The binder covers a patch of a 4Fe-4S ferredoxin-type domain-containing protein where loops and short helices expose phenylalanine, methionine and proline side chains beside a group of positively charged lysines and arginine. It is a 92-residue minibinder that meets this surface mainly with its third and fourth helices.

Target sequence: MSENTFMGVPREKIDWCPTIDYSKCNYCMECVKFCPHHVFETVEGAEKKLIVKSPYNCVVFCRACGKTCGLDALSFPDKGKTTKQIKAVRKEGEKNE

Starting binder: SSKESEISEEAQKSFSKFVAEIVKKGNFSKEDKKNWKKENKGGKVKNLDAVEKFVDKNLALVKKSGLSEKEIKKQTAAIQMAQEAMNEIALQ

Co-folded model of the target and the binder:
């Protein structure tokens, strides 16, 4: 966890992961099969059978699973906003040690 | 540093080696190999969108490779790790 960084910023301080639109999702599980980082998990017996279990495993700025989804049920944060977030945290870290 | 205009040679070289492994292991036509070589040659990846486009082309190569599902997942992970490294350089 503490070793998971992007540009020296701890991953948990970076808001980048897919968001599932459950009104569009058909639970085909192609995103679970695709993602090698285990961002998604299936949940047996639940109404929402698919969740974003490990959002901080998502590679920052990766949107590949969204391109796998045939129903356009996966959305991602704005790259520019996430860039600003990362740079702000870096700038603060340079001053604080 | 003035890394904004070019992705580091080390990152591009690492990615080129990775592409070469996919091409070597996969069942690609000569035309596909030629096109991927051309698209990856001398490219300067300067921003997040360019990196993503480059990554998308290589993920398509993996999907088309004829490799096992396990190997496709392994190569996908490697491409995405390369994406992370290239994005770090692009944002310097």
């Amino acid at each position: 966890m503490s070793e998971n960084t992007f540009m020296g910023v701890p991953r948990e301080k970076i808001d980048w992961c897919p968001t599932i639109d459950y009104s569009k999702c058909n639970y085909c599980m192609e995103c679970v099969k695709f993602c090698p980082h285990h961002v998604f998990e299936t949940v047996e017996g639940a109404e929402k059978k698919l969740i974003v279990k490990s959002p901080y495993n998502c590679v920052v700025f990766c949107r590949a699973c969204g391109k796998t989804c045939g129903l356009d049920a996966l959305s991602f944060p704005d790259k520019g906003k996430t860039t600003k977030q990362i740079k702000a945290v870096r700038k603060e870290g340079e001053k604080n040690e | 540093s003035s890394k904004e205009s070019e992705i580091s040679e080390e990152a591009q070289k690492s990615f080129s080696k990775f592409v070469a492994e996919i091409v070597k292991k996969g069942n690609f036509s000569k035309e596909d190999k030629k096109n991927w070589k051309k698209e990856n040659k001398g490219g300067k990846v300067k921003n997040l969108d360019a990196v993503e486009k480059f990554v998308d082309k290589n993920l398509a190569l993996v999907k088309k490779s004829g490799l096992s599902e396990k190997e496709i997942k392994k190569q996908t992970a490697a491409i995405q790790m390369a994406q992370e490294a290239m994005n770090e350089i692009a944002l310097q």

All structures and effects on binding here are computed, not measured, and reflect how a structure prediction model rates the interface. Each round makes substitutions in the binder and is compared with the running best, initially the starting design.

Round 1. What do E52N, D56V and K73F do together?

Result: A large predicted loss. Beforehand, binder E52 forms salt bridges with target R63, K67 and K79, binder D56 pairs with K67, and binder K73 hydrogen-bonds to the backbone of target K33. The variant cannot be placed reliably. Removing acids that face a basic patch is a plausible cause, though no substitution is isolated.

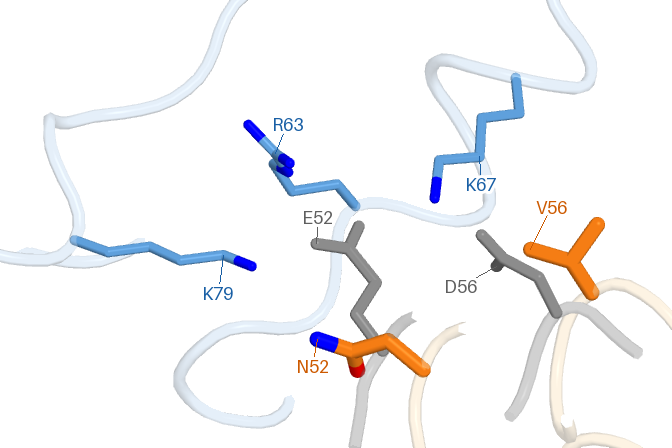
E52N and D56V are laid onto the earlier pose near target R63, K67 and K79, with old side chains gray, new ones orange and target residues blue. Only one of the repeated predictions is pictured each time, with dashes for its possible hydrogen bonds; the text follows the consensus of the predictions, so the two can differ.

Round 2. How does the binder fare with N87V and E88L in helix 4?

Result: The predicted effect is negative. V87 keeps the asparagine's contacts with target F6 and F61. L88 still touches target M7 but loses the glutamate's hydrogen bond to its backbone, and both it and binder L91 lose contact with F6. Extra hydrophobicity apparently does not compensate.

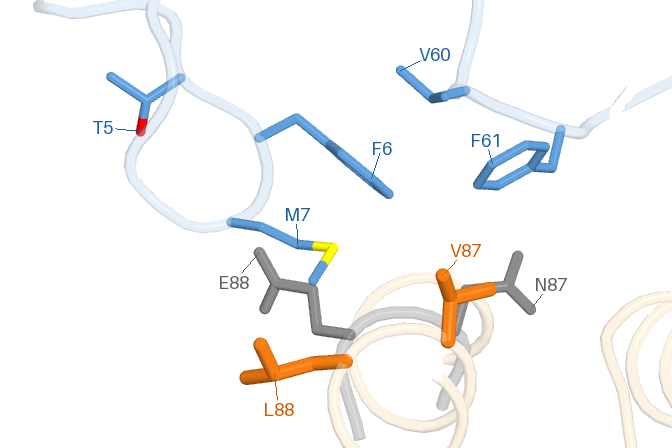
N87V and E88L appear with target T5, F6, M7, V60 and F61.

Round 3. What follows from E52F, A77I and E88K?

Result: This variant is expected to be a much weaker binder, and its position on the target is uncertain. F52 cannot form salt bridges, I77 adds bulk where alanine rests against target P36, and K88 reverses the charge beside target F6 and M7. Any of these could contribute.

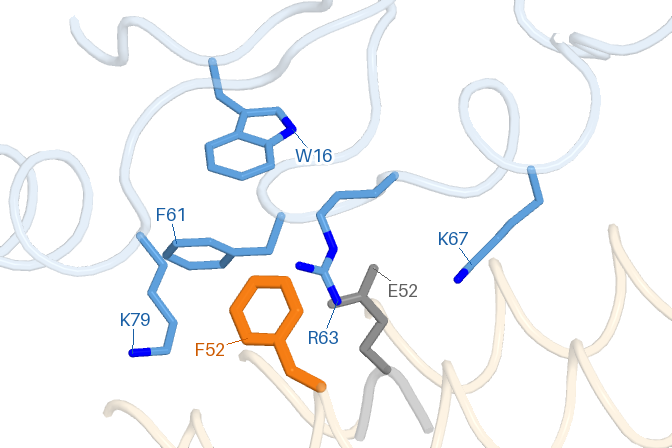
E52F is shown with target W16, F61, R63, K67 and K79.

Round 4. What is the effect of D49W and K63T in helix 3?

Result: A large predicted loss. Binder D49 pairs with target K79, while binder K63 only grazes target F34 and T68. No dependable arrangement emerges for the variant, but trading a salt bridge for a bulky neutral ring may be costly.

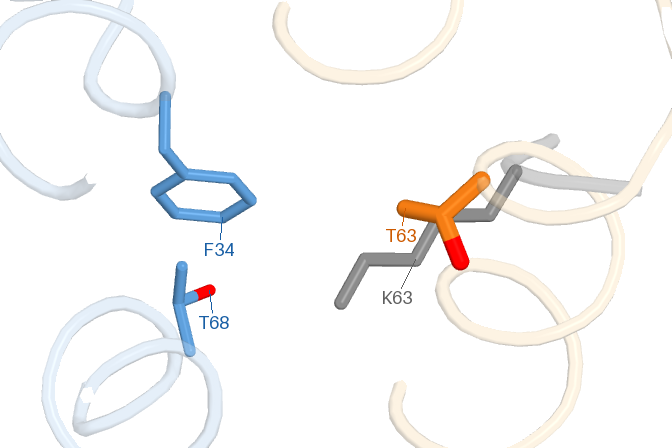
K63T is laid onto the earlier pose beside target F34 and T68.

Round 5. How do K73Q, E88S and L91F compare with the running best?

Result: The variant is expected to be a weaker binder. Q73 keeps the hydrogen bond to target K33 but leaves P36. S88 retains only packing against target M7. F91 reaches target I86 and K87 while giving up F6. As in round 2, lost contact with F6 and the M7 backbone accompanies the decline.

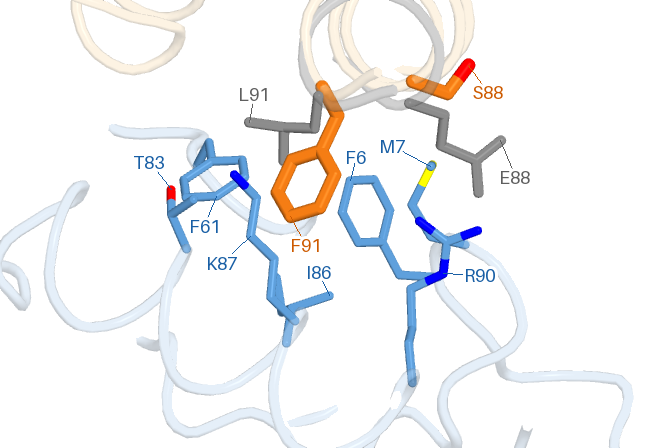
L91F and E88S appear with target F6, M7, F61, T83, I86, K87 and R90.

Round 6. What happens with L48D, L59D and N87D?

Result: The predicted effect is strongly negative, and the model finds no clear docking position. Binder L48 normally lies against target F61 and K79, L59 skims target A64, and N87 contacts target F6 and F61. Aspartate is costly to strip of water, so it probably suits the aromatic sites poorly despite the positive charges nearby.

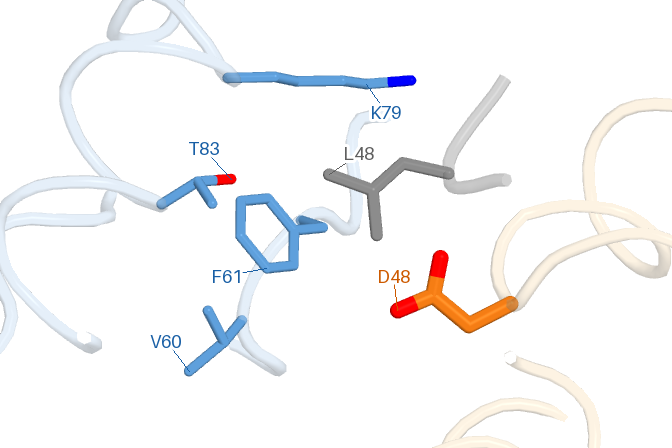
L48D is laid onto the earlier pose with target V60, F61, K79 and T83.

Round 7. Where do E52H, T76I and E84M leave the design?

Result: With a large predicted loss. H52 lacks the negative charge that pairs with the target's basic patch. The other substitutions alter side chains resting on target F34 and P36 (binder T76) and on target F6 and V59 (binder E84). The new contacts are too uncertain to interpret.

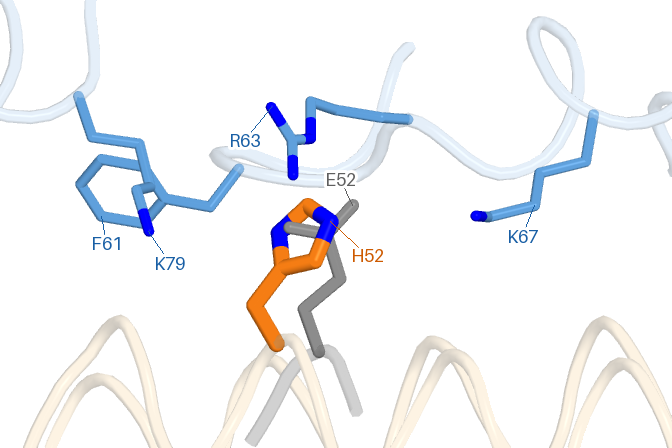
E52H is shown with target F61, R63, K67 and K79.

Round 8. What comes of D49E, E52N and N87W?

Result: A much weaker binder is expected, with no reliable placement. E49 preserves the charge facing target K79 on a longer side chain, whereas N52 removes a charge there. W87 may be too large for the asparagine's place against target F6 and F61.

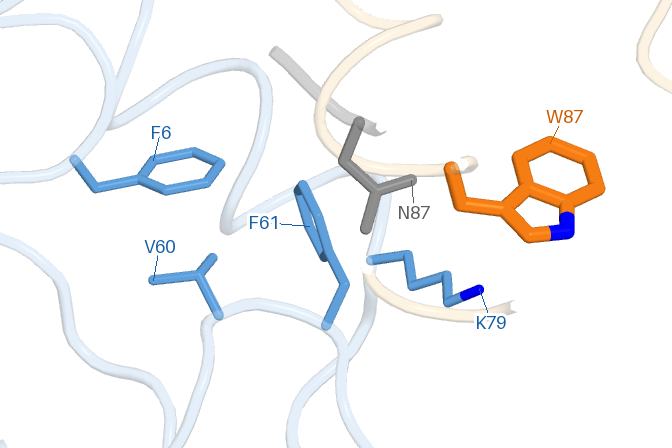
N87W appears with target F6, V60, F61 and K79.

Round 9. How does the interface respond to L48H and E88F?

Result: The predicted effect is strongly negative. H48 keeps contact with target F61 but not K79. F88 touches target M7 without the backbone hydrogen bond, and both it and binder N87 lose target F6. Binder Q80 gains contact with target P36, apparently too little to compensate.

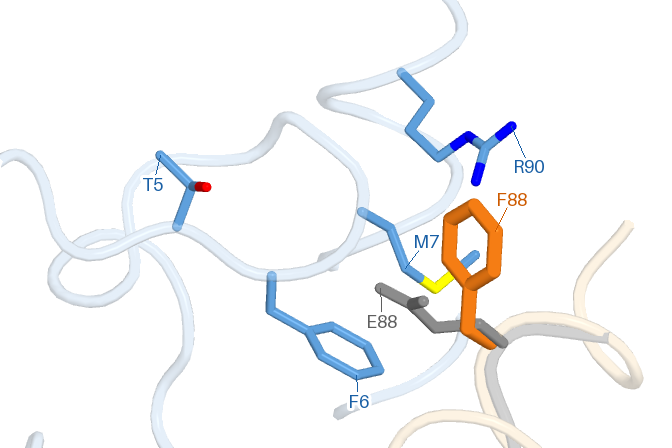
E88F is shown with target T5, F6, M7 and R90.

Round 10. What do D49A and N87Y bring?

Result: A large predicted loss, with the binding position unresolved. A49 cannot form the salt bridge to target K79, and Y87 may crowd target F6 and F61. This echoes rounds 4 and 8, although the two effects cannot be separated.

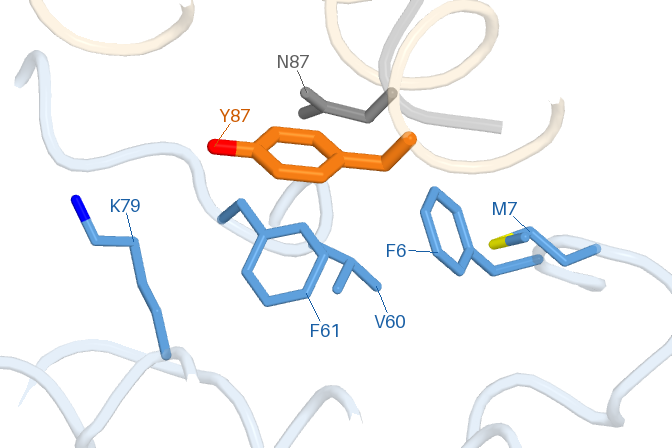
N87Y appears with target F6, M7, V60, F61 and K79.

Round 11. How do D56E, Q80L and N87L fare?

Result: The variant is expected to be a much weaker binder. E56 and L87 keep their predecessors' partners. L80, however, trades a hydrogen bond to target H37 and contact with C62 for packing against F34 and P36. Binder L59 gains target F34, but binder E52 loses its salt bridge to K67, and binder K73 its hydrogen bond to K33. The lost polar pairings seem to outweigh the added nonpolar contact.

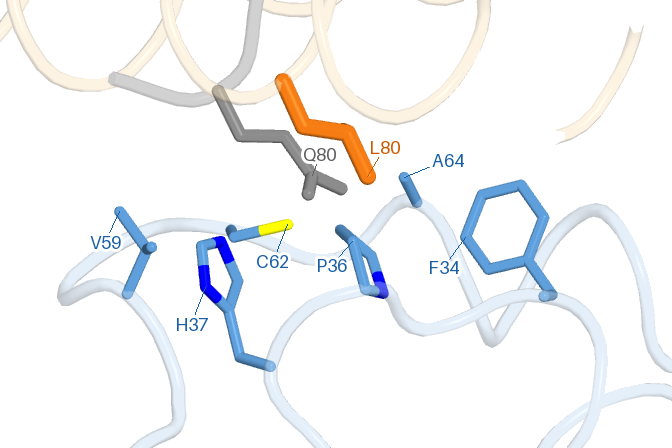
Q80L is shown with target F34, P36, H37, V59, C62 and A64.

Round 12. What is the outcome of L59Y and E88R?

Result: A large predicted loss. Y59 puts a ring where leucine only brushes target A64, and R88 replaces the glutamate bonded to the target's M7 backbone. Crowding or charge reversal could be responsible, but there is no trustworthy model of the complex to check.

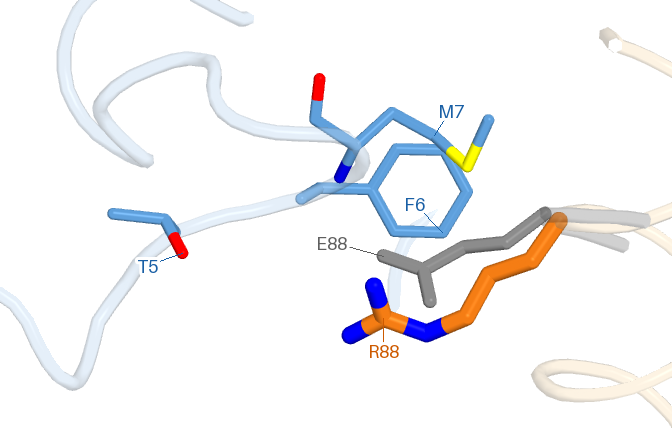
E88R appears with target T5, F6 and M7.

Round 13. What happens with G26E, K64A and A90I?

Result: A predicted gain, and this variant becomes the running best. These positions, in a loop, helix 3 and helix 4 respectively, make no consistent target contact before or after. Contacts therefore do not explain the gain, though an effect on the binder's own fold is possible.

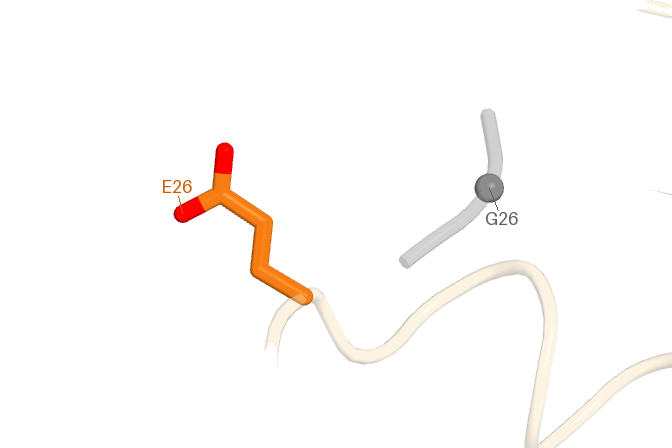
G26E is shown with the old binder laid onto the new pose and no target residue close enough to draw.

Round 14. What follows from G43L and L59I?

Result: The predicted effect is positive, and both substitutions are carried forward. Loop position 43 has no lasting target contact either way. In helix 3, L59 only grazes target F34 and A64, whereas I59 settles against F34. Binder L91 meanwhile loses target T83. Isoleucine's branched shape may fit the F34 ring better, but G43L could also contribute.

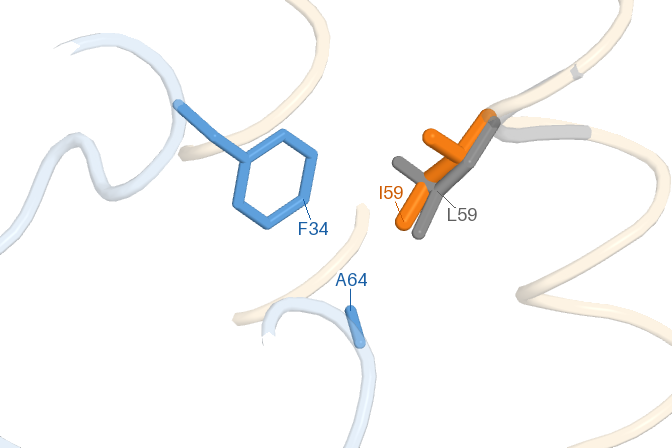
L59I appears with target F34 and A64.

Round 15. How does the design respond to K3S, V23P and L61E?

Result: With a predicted loss. None of these positions steadily touches the target in either design, so contacts offer no explanation. Proline in helix 1, or glutamate replacing leucine in helix 3, might unsettle the binder's fold.

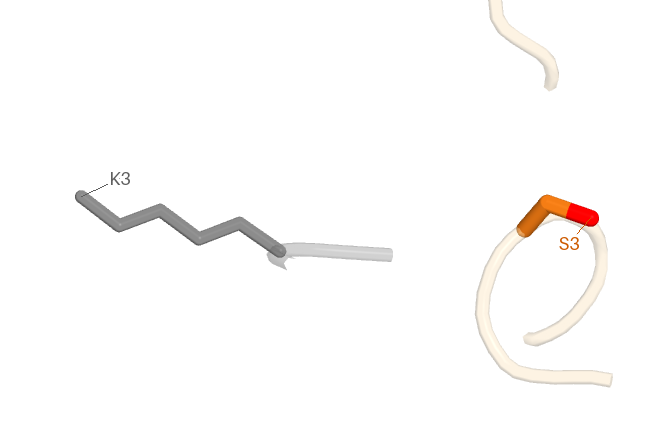
K3S is shown with the old binder laid onto the new pose and no target residue near enough to draw.

Round 16. What do K30E and E52L do together?

Result: A weaker binder is expected. Binder K30, in helix 2, rests against target E3, while E30 only skims E3 and T5, perhaps through like-charge repulsion. L52 still lies against target R63 but forfeits the salt bridges to R63, K67 and K79, which plausibly adds to the loss.

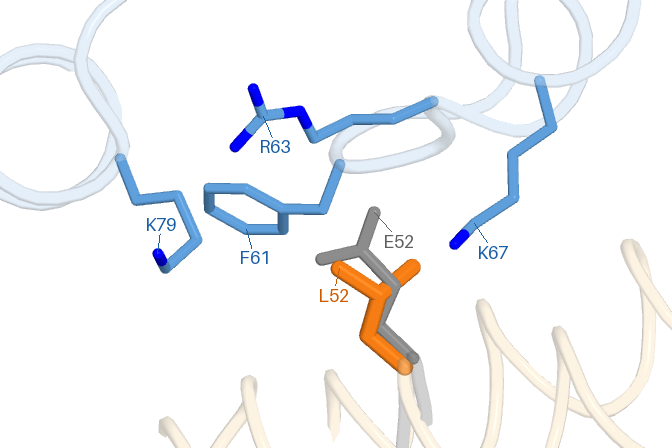
E52L appears with target F61, R63, K67 and K79.

The overall best is the round 14 design, which carries G26E, G43L, L59I, K64A and A90I. Its interface is confidently modelled, and it is expected to be a much stronger binder than the starting design.

Final binder: SSKESEISEEAQKSFSKFVAEIVKKENFSKEDKKNWKKENKGLKVKNLDAVEKFVDKNIALVKASGLSEKEIKKQTAAIQMAQEAMNEIILQ

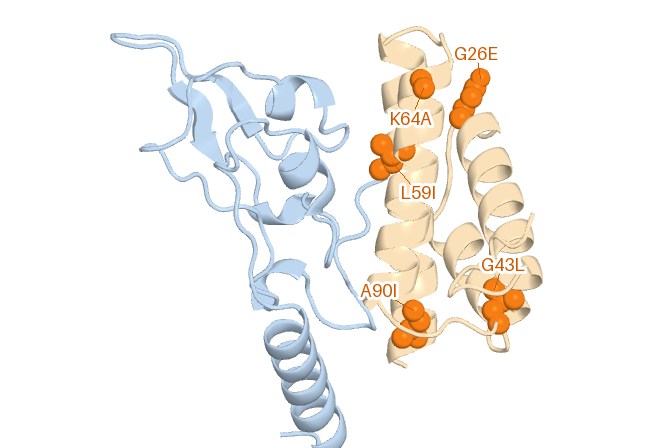
The whole final complex shows the target in pale blue, the binder in pale orange and side chains that differ from the start as orange spheres.

The predictions favor a binder whose helix 3 presents acids to the target's basic patch: D49 to K79, E52 to R63, K67 and K79, and D56 to K67. Aliphatic side chains flank them, with L48 against target F61 and I59 against target F34. Binder K63 also contacts F34 and hydrogen-bonds to target T68.

Along helix 4, they favor hydrogen bonds from binder K73 to the target's K33 backbone, Q80 to target H37, and E88 to the target's M7 backbone. Compact T76 and A77 cover target P36, while binder E84, N87, E88 and L91 gather around target F6. Outside these helices, binder K30 meets target E3, and binder F28 forms a backbone hydrogen bond with target M1.

The predictions disfavor removing the helix 3 acids, replacing Q80 or E88 with side chains that lose their hydrogen bonds, putting aspartate at the hydrophobic positions, placing large rings at position 87, and introducing proline into a helix. Because every round combines substitutions, these preferences are inferred from patterns across variants.